# Editing a minibinder against a DUF1579 family protein

The binder covers a surface of β-strands and adjoining loops on a DUF1579 family protein from Archangium, where nonpolar side chains lie among polar and acidic ones. It is a 67-residue minibinder with three helices. All structures and binding effects described here are computed, not measured.

Target sequence: MDTSRKTALATDSRIDPQAERFMEETVHHAQPCSAHALLASWAGTWKVRTRNWMGSWVESTGTVKMRMTLGGRYLEETYTSTVLGHSFEGRTVYGYDNAQDVFVMMTYGSMGTGLTLREGTLDASGRVITFRNATGGSERVVIRMEGPNALVAEMFDGEPGPDEVRVVEARYTRARSVWGLGT

Starting binder: MREFRPEEFLRDIAELLRDKDLTEKDIDRVVFVYLKFLGMGGSATEEERKEIRRRLEELREEVRRRR

Here is the predicted structure of the unmutated complex.
């Protein structure tokens, strides 16, 4: 520490309270928070049973792997499945933007070159996040935590109101070691 | 298991719909699900939805005629 700088600070001794608040907020926004810890709780490998509306409900199964990355800031998901004999690979990045106070969800996959960005809010129960398309549109994705080993994701199409319908339901259960003993 | 091809996937969906009595709303929801698999979902424009719907109905008619 430079002694001459320390002496100058002592003679001009007050710290600007607004500068301190700004610096504290900037550092705080850069750090992971409880929302990031919530996302980290989804990390692991999941089996997923999905129903898609295609004139009737079409059932499929898939595998999801989720990893918390970048110092606890983003949860990265890989998804593989087969539907009607076609292979699908998807990716999702979940996050929480501290400055805007929203969850984020960005999806992309092997079927195209585009991205879908959604923003989400956690409900008062602390167990349900509702995502909506960040660029507008009527769709929503609802993710419900039904315990440490169960997630349910639902996708709805339609205008908000009585005409909105569920078109996808995905049920996640944690994959376990085949040879593991029960607790 | 086969590599995803959009036109083949849509044709397989049309096969599922061949003999179903679906409303226009039901068909629109099938189109939405198809677009979701293309990574478009709710970001697809009304014109894109209409074009996919038109193609799906063409494929349904083709499937029905081959019976």
């Amino acid at each position: 520490m430079d002694t001459s700088r320390k002496t100058a600070l002592a003679t001009d001794s007050r710290i600007d309270p607004q500068a301190e608040r700004f610096m504290e907020e900037t550092v705080h926004h850069a750090q992971p928070c409880s929302a990031h810890a919530l996302l980290a709780s989804w990390a692991g490998t999941w089996k997923v049973r999905t129903r898609n509306w295609m004139g009737s409900w079409v059932e499929s199964t898939g595998t999801v792997k989720m990893r918390m990355t970048l110092g606890g800031r983003y949860l990265e998901e890989t998804y593989t499945s087969t539907v009607l004999g076609h292979s699908f690979e998807g990716r999702t990045v979940y996050g929480y933007d501290n400055a805007q106070d929203v969850f984020v969800m960005m999806t992309y996959g092997s079927m195209g070159t585009g991205l879908t960005l959604r923003e989400g809010t956690l409900d008062a129960s602390g167990r349900v996040i509702t995502f909506r398309n960040a660029t507008g549109g009527s769709e929503r994705v609802v993710i419900r935590m039904e315990g440490p080993n169960a997630l349910v994701a639902e996708m709805f199409d339609g205008e908000p109101g009585p005409d909105e319908v569920r078109v996808v339901e995905a049920r996640y259960t944690r994959a376990r070691s085949v040879w593991g003993l029960g607790t | 298991m086969r590599e995803f091809r959009p036109e083949e996937f849509l044709r397989d969906i049309a096969e599922l719909l061949r003999d179903k009595d679906l409303t226009e709303k039901d068909i629109d929801r099938v189109v939405f699900v198809y677009l979701k698999f293309l990574g478009m979902g709710g970001s697809a424009t009304e014109e894109e939805r209409k074009e996919i719907r038109r193609r799906l109905e063409e494929l349904r008619e083709e499937v029905r005629r081959r019976r």

Each round edits the working design, meaning the best binder so far. Every residue named with a number below 50 is the binder's; the others are the target's.

## Round 1: R18A

Problem: Would R18A hurt how this binder sticks to the target?

Solution: No, it is predicted to have no real effect. Neither arginine nor alanine at this loop position makes lasting contact with the target, so there seems little to lose. The edit is not kept.

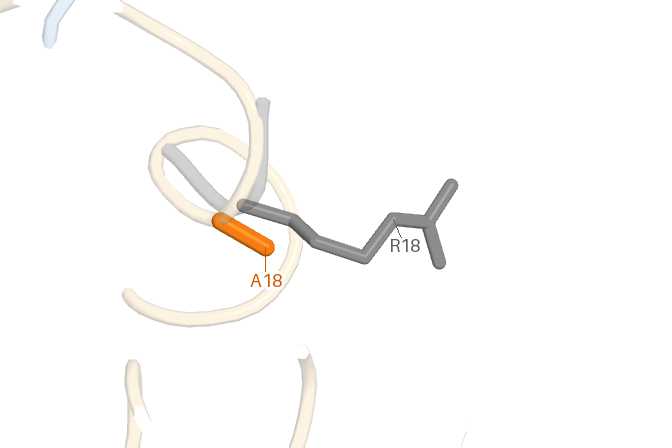
R18A, with no target residue near enough to draw; close-ups show old side chains in gray, new ones in orange and target residues in blue. Only one of the repeated predictions is pictured each time, with dashes for its possible hydrogen bonds; some don't hold up in repeat predictions, and the text doesn't count them.

## Round 2: F4L

Problem: Does F4L improve, impair or maintain binding?

Solution: It maintains predicted binding. Loop residue F4 rests against target F88 and M111. Leucine reaches both, adds H86 and forms a backbone hydrogen bond with S87, suggesting that a ring is unnecessary here. The working design keeps F4.

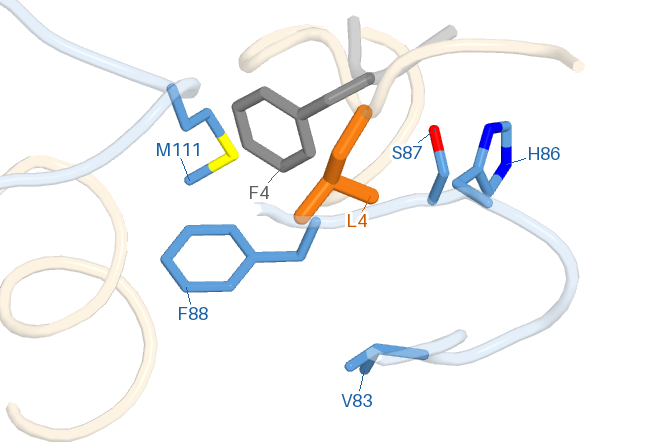
F4L with target V83, H86, S87, F88 and M111.

## Round 3: F9E

Problem: Would you expect F9E to loosen the binder's hold?

Solution: Yes, the modelled hold loosens greatly. In helix 1, F9 nestles among target M54, V83, L84, H86 and F88, whereas glutamate retains only H86. A charged group probably suits this largely nonpolar patch poorly. F9 stays.

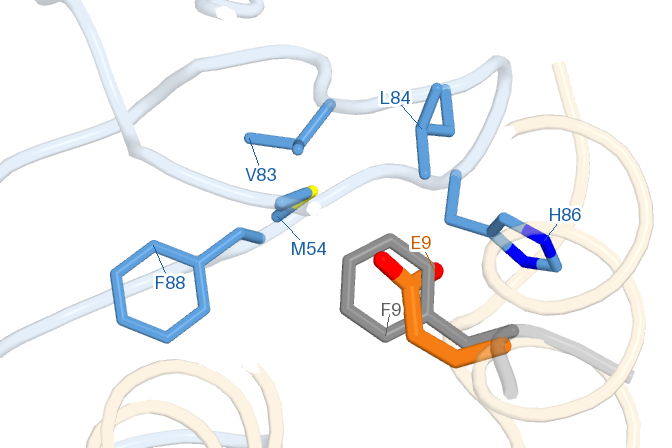
F9E with target M54, V83, L84, H86 and F88.

## Round 4: V30A

Problem: Would V30A hurt binding?

Solution: No, little change is expected. Alanine in helix 2 still meets target M54, as valine does, so the extra bulk appears dispensable. The edit is not carried forward.

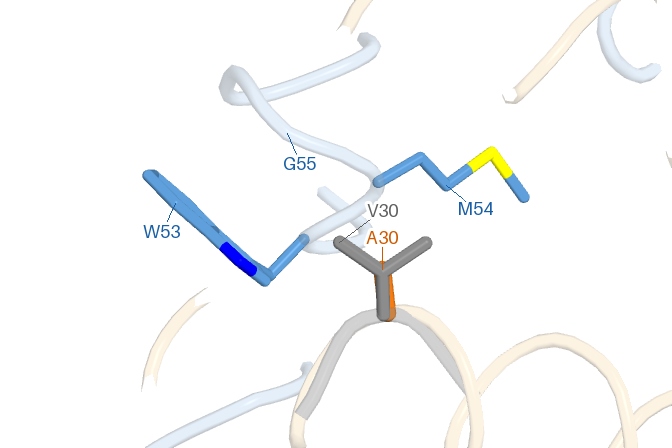
V30A with target W53, M54 and G55.

## Round 5: R2E

Problem: Is R2E likely to improve, impair or maintain binding?

Solution: It is predicted to maintain it. Loop residue R2 pairs its backbone with target G85 and S87 and hydrogen-bonds to H86, while glutamate only grazes S87. The contacts do not explain why this loss costs so little. R2 remains.

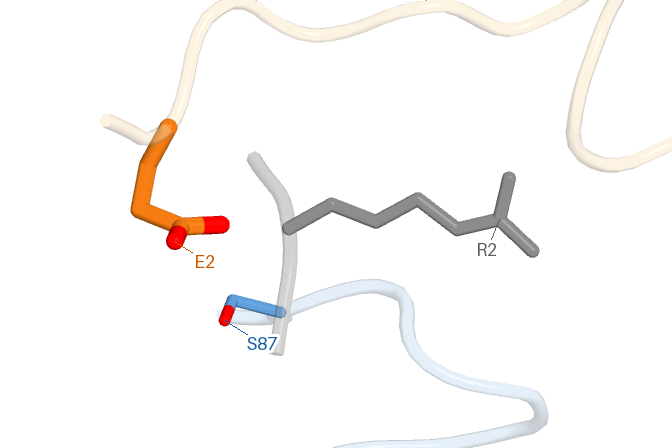
R2E near target S87, with the old binder laid onto the new pose.

## Round 6: F4N, L22Q and V30A

Problem: Would F4N, L22Q and V30A together loosen the hold?

Solution: No, the computed hold is about the same. N4 trades packing against target F88 and M111 for a hydrogen bond to the S110 backbone. Loop residue Q22 bonds to the backbone of G55, which leucine leans on, and A30 still meets M54. The new bonds may offset lost packing. None of the edits is kept.

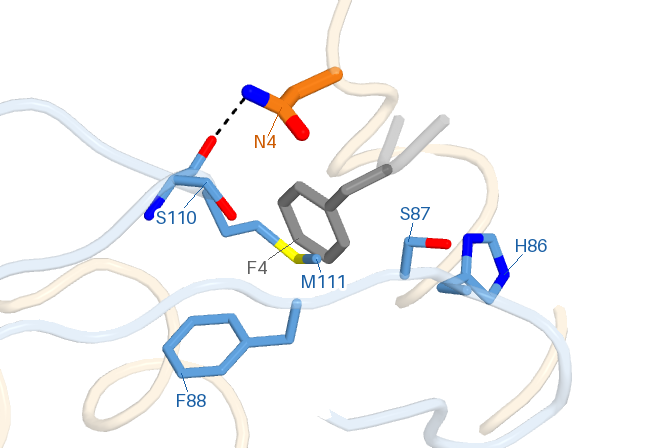
F4N with target H86, S87, F88, S110 and M111.

## Round 7: F9V

Problem: Would F9V hurt how the binder sticks?

Solution: Yes, it is predicted to hurt. Valine keeps target H86 but loses M54, V83, L84 and F88. Although nonpolar, it seems too short to span the patch. The working design retains F9.

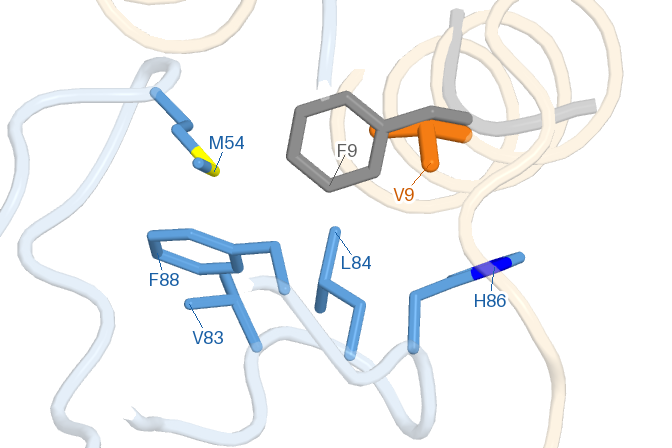
F9V with target M54, V83, L84, H86 and F88.

## Round 8: E3L, F9Y and K20M

Problem: Do E3L, F9Y and K20M improve, impair or maintain binding?

Solution: They impair predicted binding. Y9 keeps phenylalanine's partners except target M54, which binder V33 also loses. In the loops, L3 gives up a faint touch on H86, and M20 meets G55 as lysine does. Tyrosine's hydroxyl may disturb the packing, but no single edit can be blamed. All are dropped.

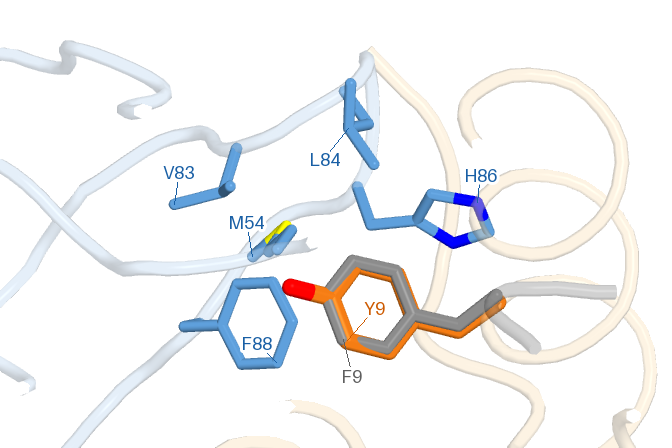
F9Y with target M54, V83, L84, H86 and F88.

## Round 9: G41S

Problem: Would you expect G41S to loosen the hold?

Solution: No, it tightens the predicted hold. This loop glycine only brushes target E139, whereas serine hydrogen-bonds to it. A small hydroxyl-bearing side chain suits a carboxylate neighbour, which plausibly explains the gain. G41S joins the working design.

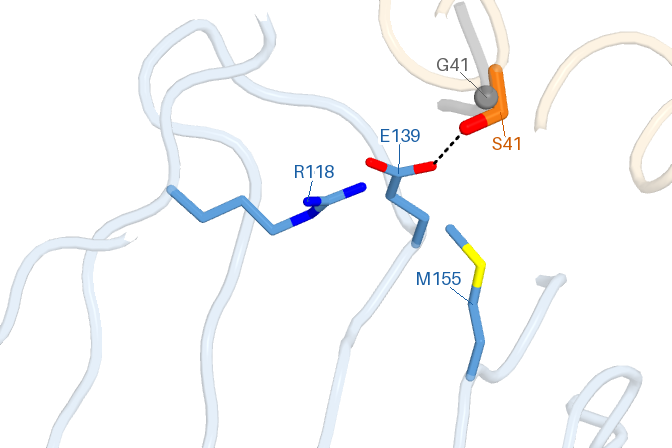
G41S with target R118, E139 and M155.

## Round 10: R5K

Problem: Would R5K hurt binding?

Solution: No, the prediction is essentially unchanged. Both side chains are positive, and both merely skim target H86 from a binder loop. R5 stays.

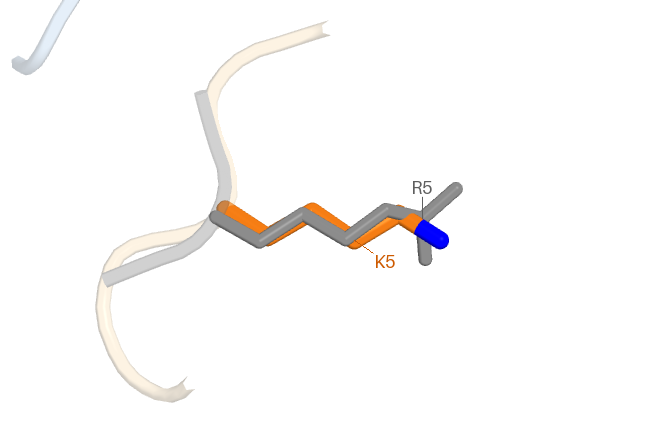
R5K, with no target residue close enough to draw.

## Round 11: F9H

Problem: Does F9H improve, impair or maintain binding?

Solution: It is expected to impair it severely. Histidine contacts target L84 and H86 but loses M54, V83 and F88. Its smaller, more polar ring apparently cannot replace phenylalanine's nonpolar surface. The edit is discarded.

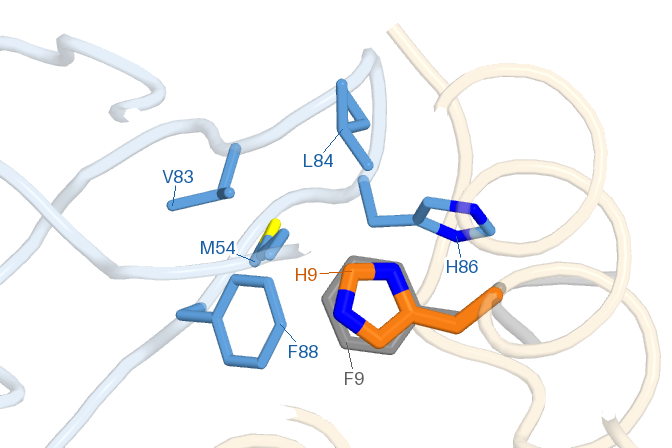
F9H with target M54, V83, L84, H86 and F88.

## Round 12: D12T, K36R and F37Y

Problem: Would D12T, K36R and F37Y loosen the hold?

Solution: Yes, the computed hold is far looser. In helix 1, T12 preserves a hydrogen bond to target H86 and adds contact with L84. In helix 2, R36 stays against M155 and V168 but loses lysine's bond to N52. Y37 keeps phenylalanine's partners, bonds to N52 and reaches M111. Binder F9 loses L84. Crowding is possible, but these contacts do not readily explain so large a drop. None is kept.

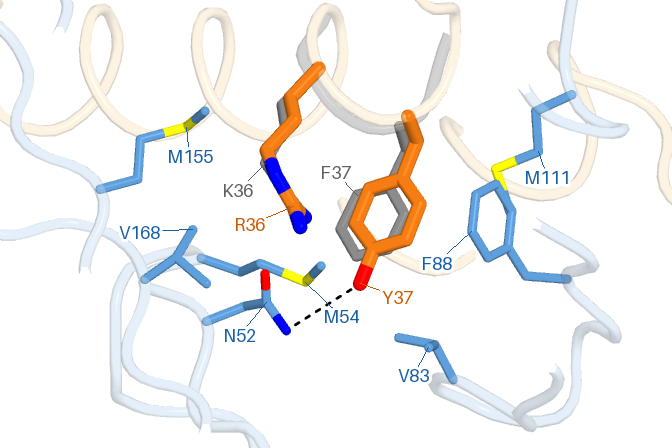
F37Y and K36R with target N52, M54, V83, F88, M111, M155 and V168.

## Round 13: R2K

Problem: Would R2K hurt how the binder sticks?

Solution: No, no real effect is predicted. Lysine gives up arginine's hydrogen bonds to target G85, H86 and S87, and just grazes G85. As with R2E, these bonds seem to contribute little. The working design is unchanged.

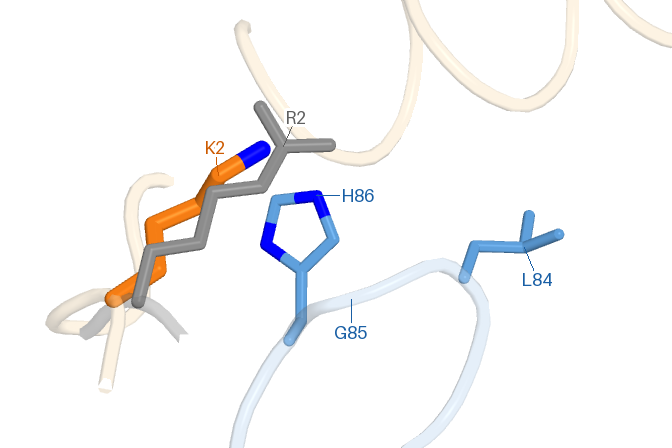
R2K with target L84, G85 and H86.

## Round 14: R2K, L17F and F37M

Problem: Do R2K, L17F and F37M improve, impair or maintain binding?

Solution: They impair modelled binding. K2 keeps the backbone pairing this time, and F17 in helix 1 settles against target G55, which leucine scarcely reaches. M37 retains M54, V83 and F88 but loses N52, as does binder K36. Since R2K alone is neutral, suspicion falls on L17F, F37M or the combination. All are dropped.

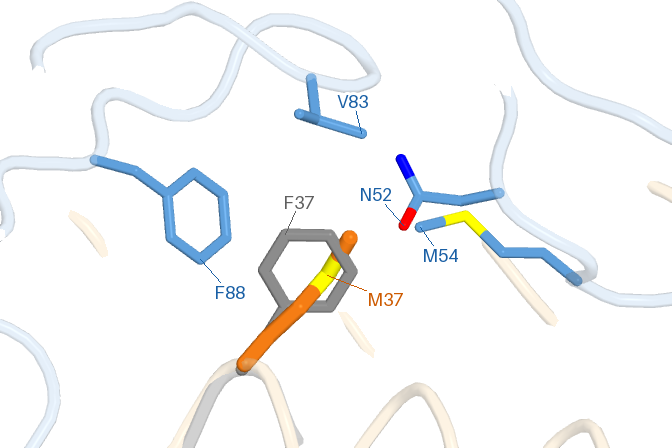
F37M with target N52, M54, V83 and F88.

## Round 15: F9V, D12H and F32K

Problem: Would you expect F9V, D12H and F32K to loosen the hold?

Solution: Yes, the predicted hold loosens sharply. V9 reaches only target H86 and M111, and H12 bonds to the L84 backbone instead of H86. In helix 2, K32 forms a salt bridge with D157 but loses phenylalanine's packing against E139, M155 and V167. Binder S41 also loses its bond to E139. F9V alone does less damage in round 7, so the other edits may add to the cost. None is kept.

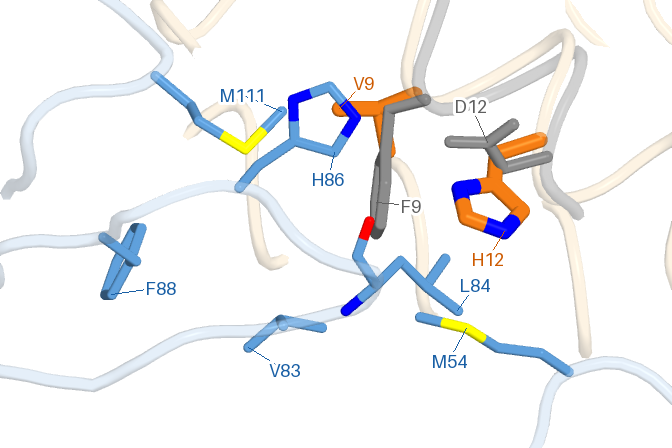
F9V and D12H with target M54, V83, L84, H86, F88 and M111.

## Round 16: L16V, L17S and V30T

Problem: Would L16V, L17S and V30T hurt binding?

Solution: No, they are actually predicted to help. In helix 1, V16 leaves target M54, keeps L84, gains V58 and bonds through its backbone to S56, while S17 makes firmer contact with G55. T30 keeps valine's contact with M54 and adds hydrogen bonds to W53 and the G55 backbone. Binder D26 also gains a backbone bond to W53, although K36 loses its bond to N52. Compact side chains and added hydroxyls may fit this strand and loop better, but the credit belongs to the set. All three are kept.

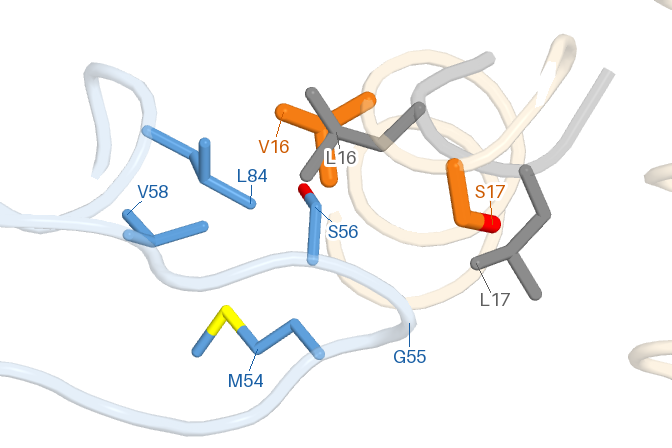
L16V and L17S with target M54, G55, S56, V58 and L84.

## The resulting design

The best design carries L16V, L17S, V30T and G41S. It is predicted to bind far better than the starting binder, with a confidently modelled interface.

Final binder: MREFRPEEFLRDIAEVSRDKDLTEKDIDRTVFVYLKFLGMSGSATEEERKEIRRRLEELREEVRRRR

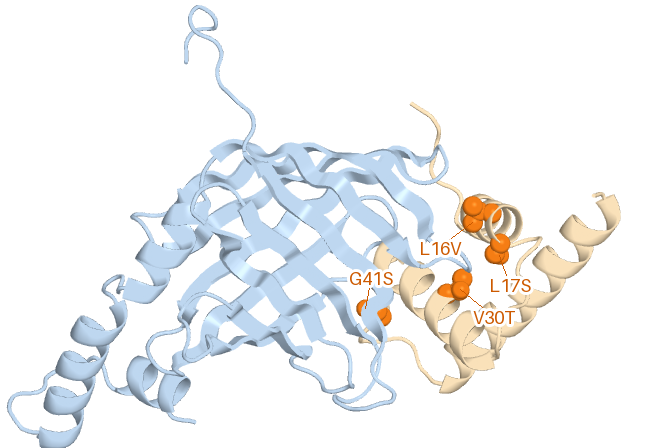
The whole final complex, with the target pale blue, the binder pale orange and side chains that differ from the start as orange spheres.

## What this target wants

The predictions favor a nonpolar core edged with hydrogen bonds. The clearest preference is phenylalanine at binder position 9, against the target patch around M54, V83 and H86. Binder F37 shares that patch, V33 lies over N52 to M54, and F32 covers M155 and V167. Keeping F32 and F37 looks prudent, though their replacements appear only alongside other edits.

At the edges, the predictions favor serine at position 41 beside target E139, and V16, S17 and T30 together along target W53 to V58. Binder positions 2, 4, 5 and 18 tolerate the substitutions tried, without gain. The main thing to avoid is a shorter, charged or more polar side chain at position 9. New polar contacts are no guarantee either, since designs that gain them while losing core packing can still have much weaker predicted binding.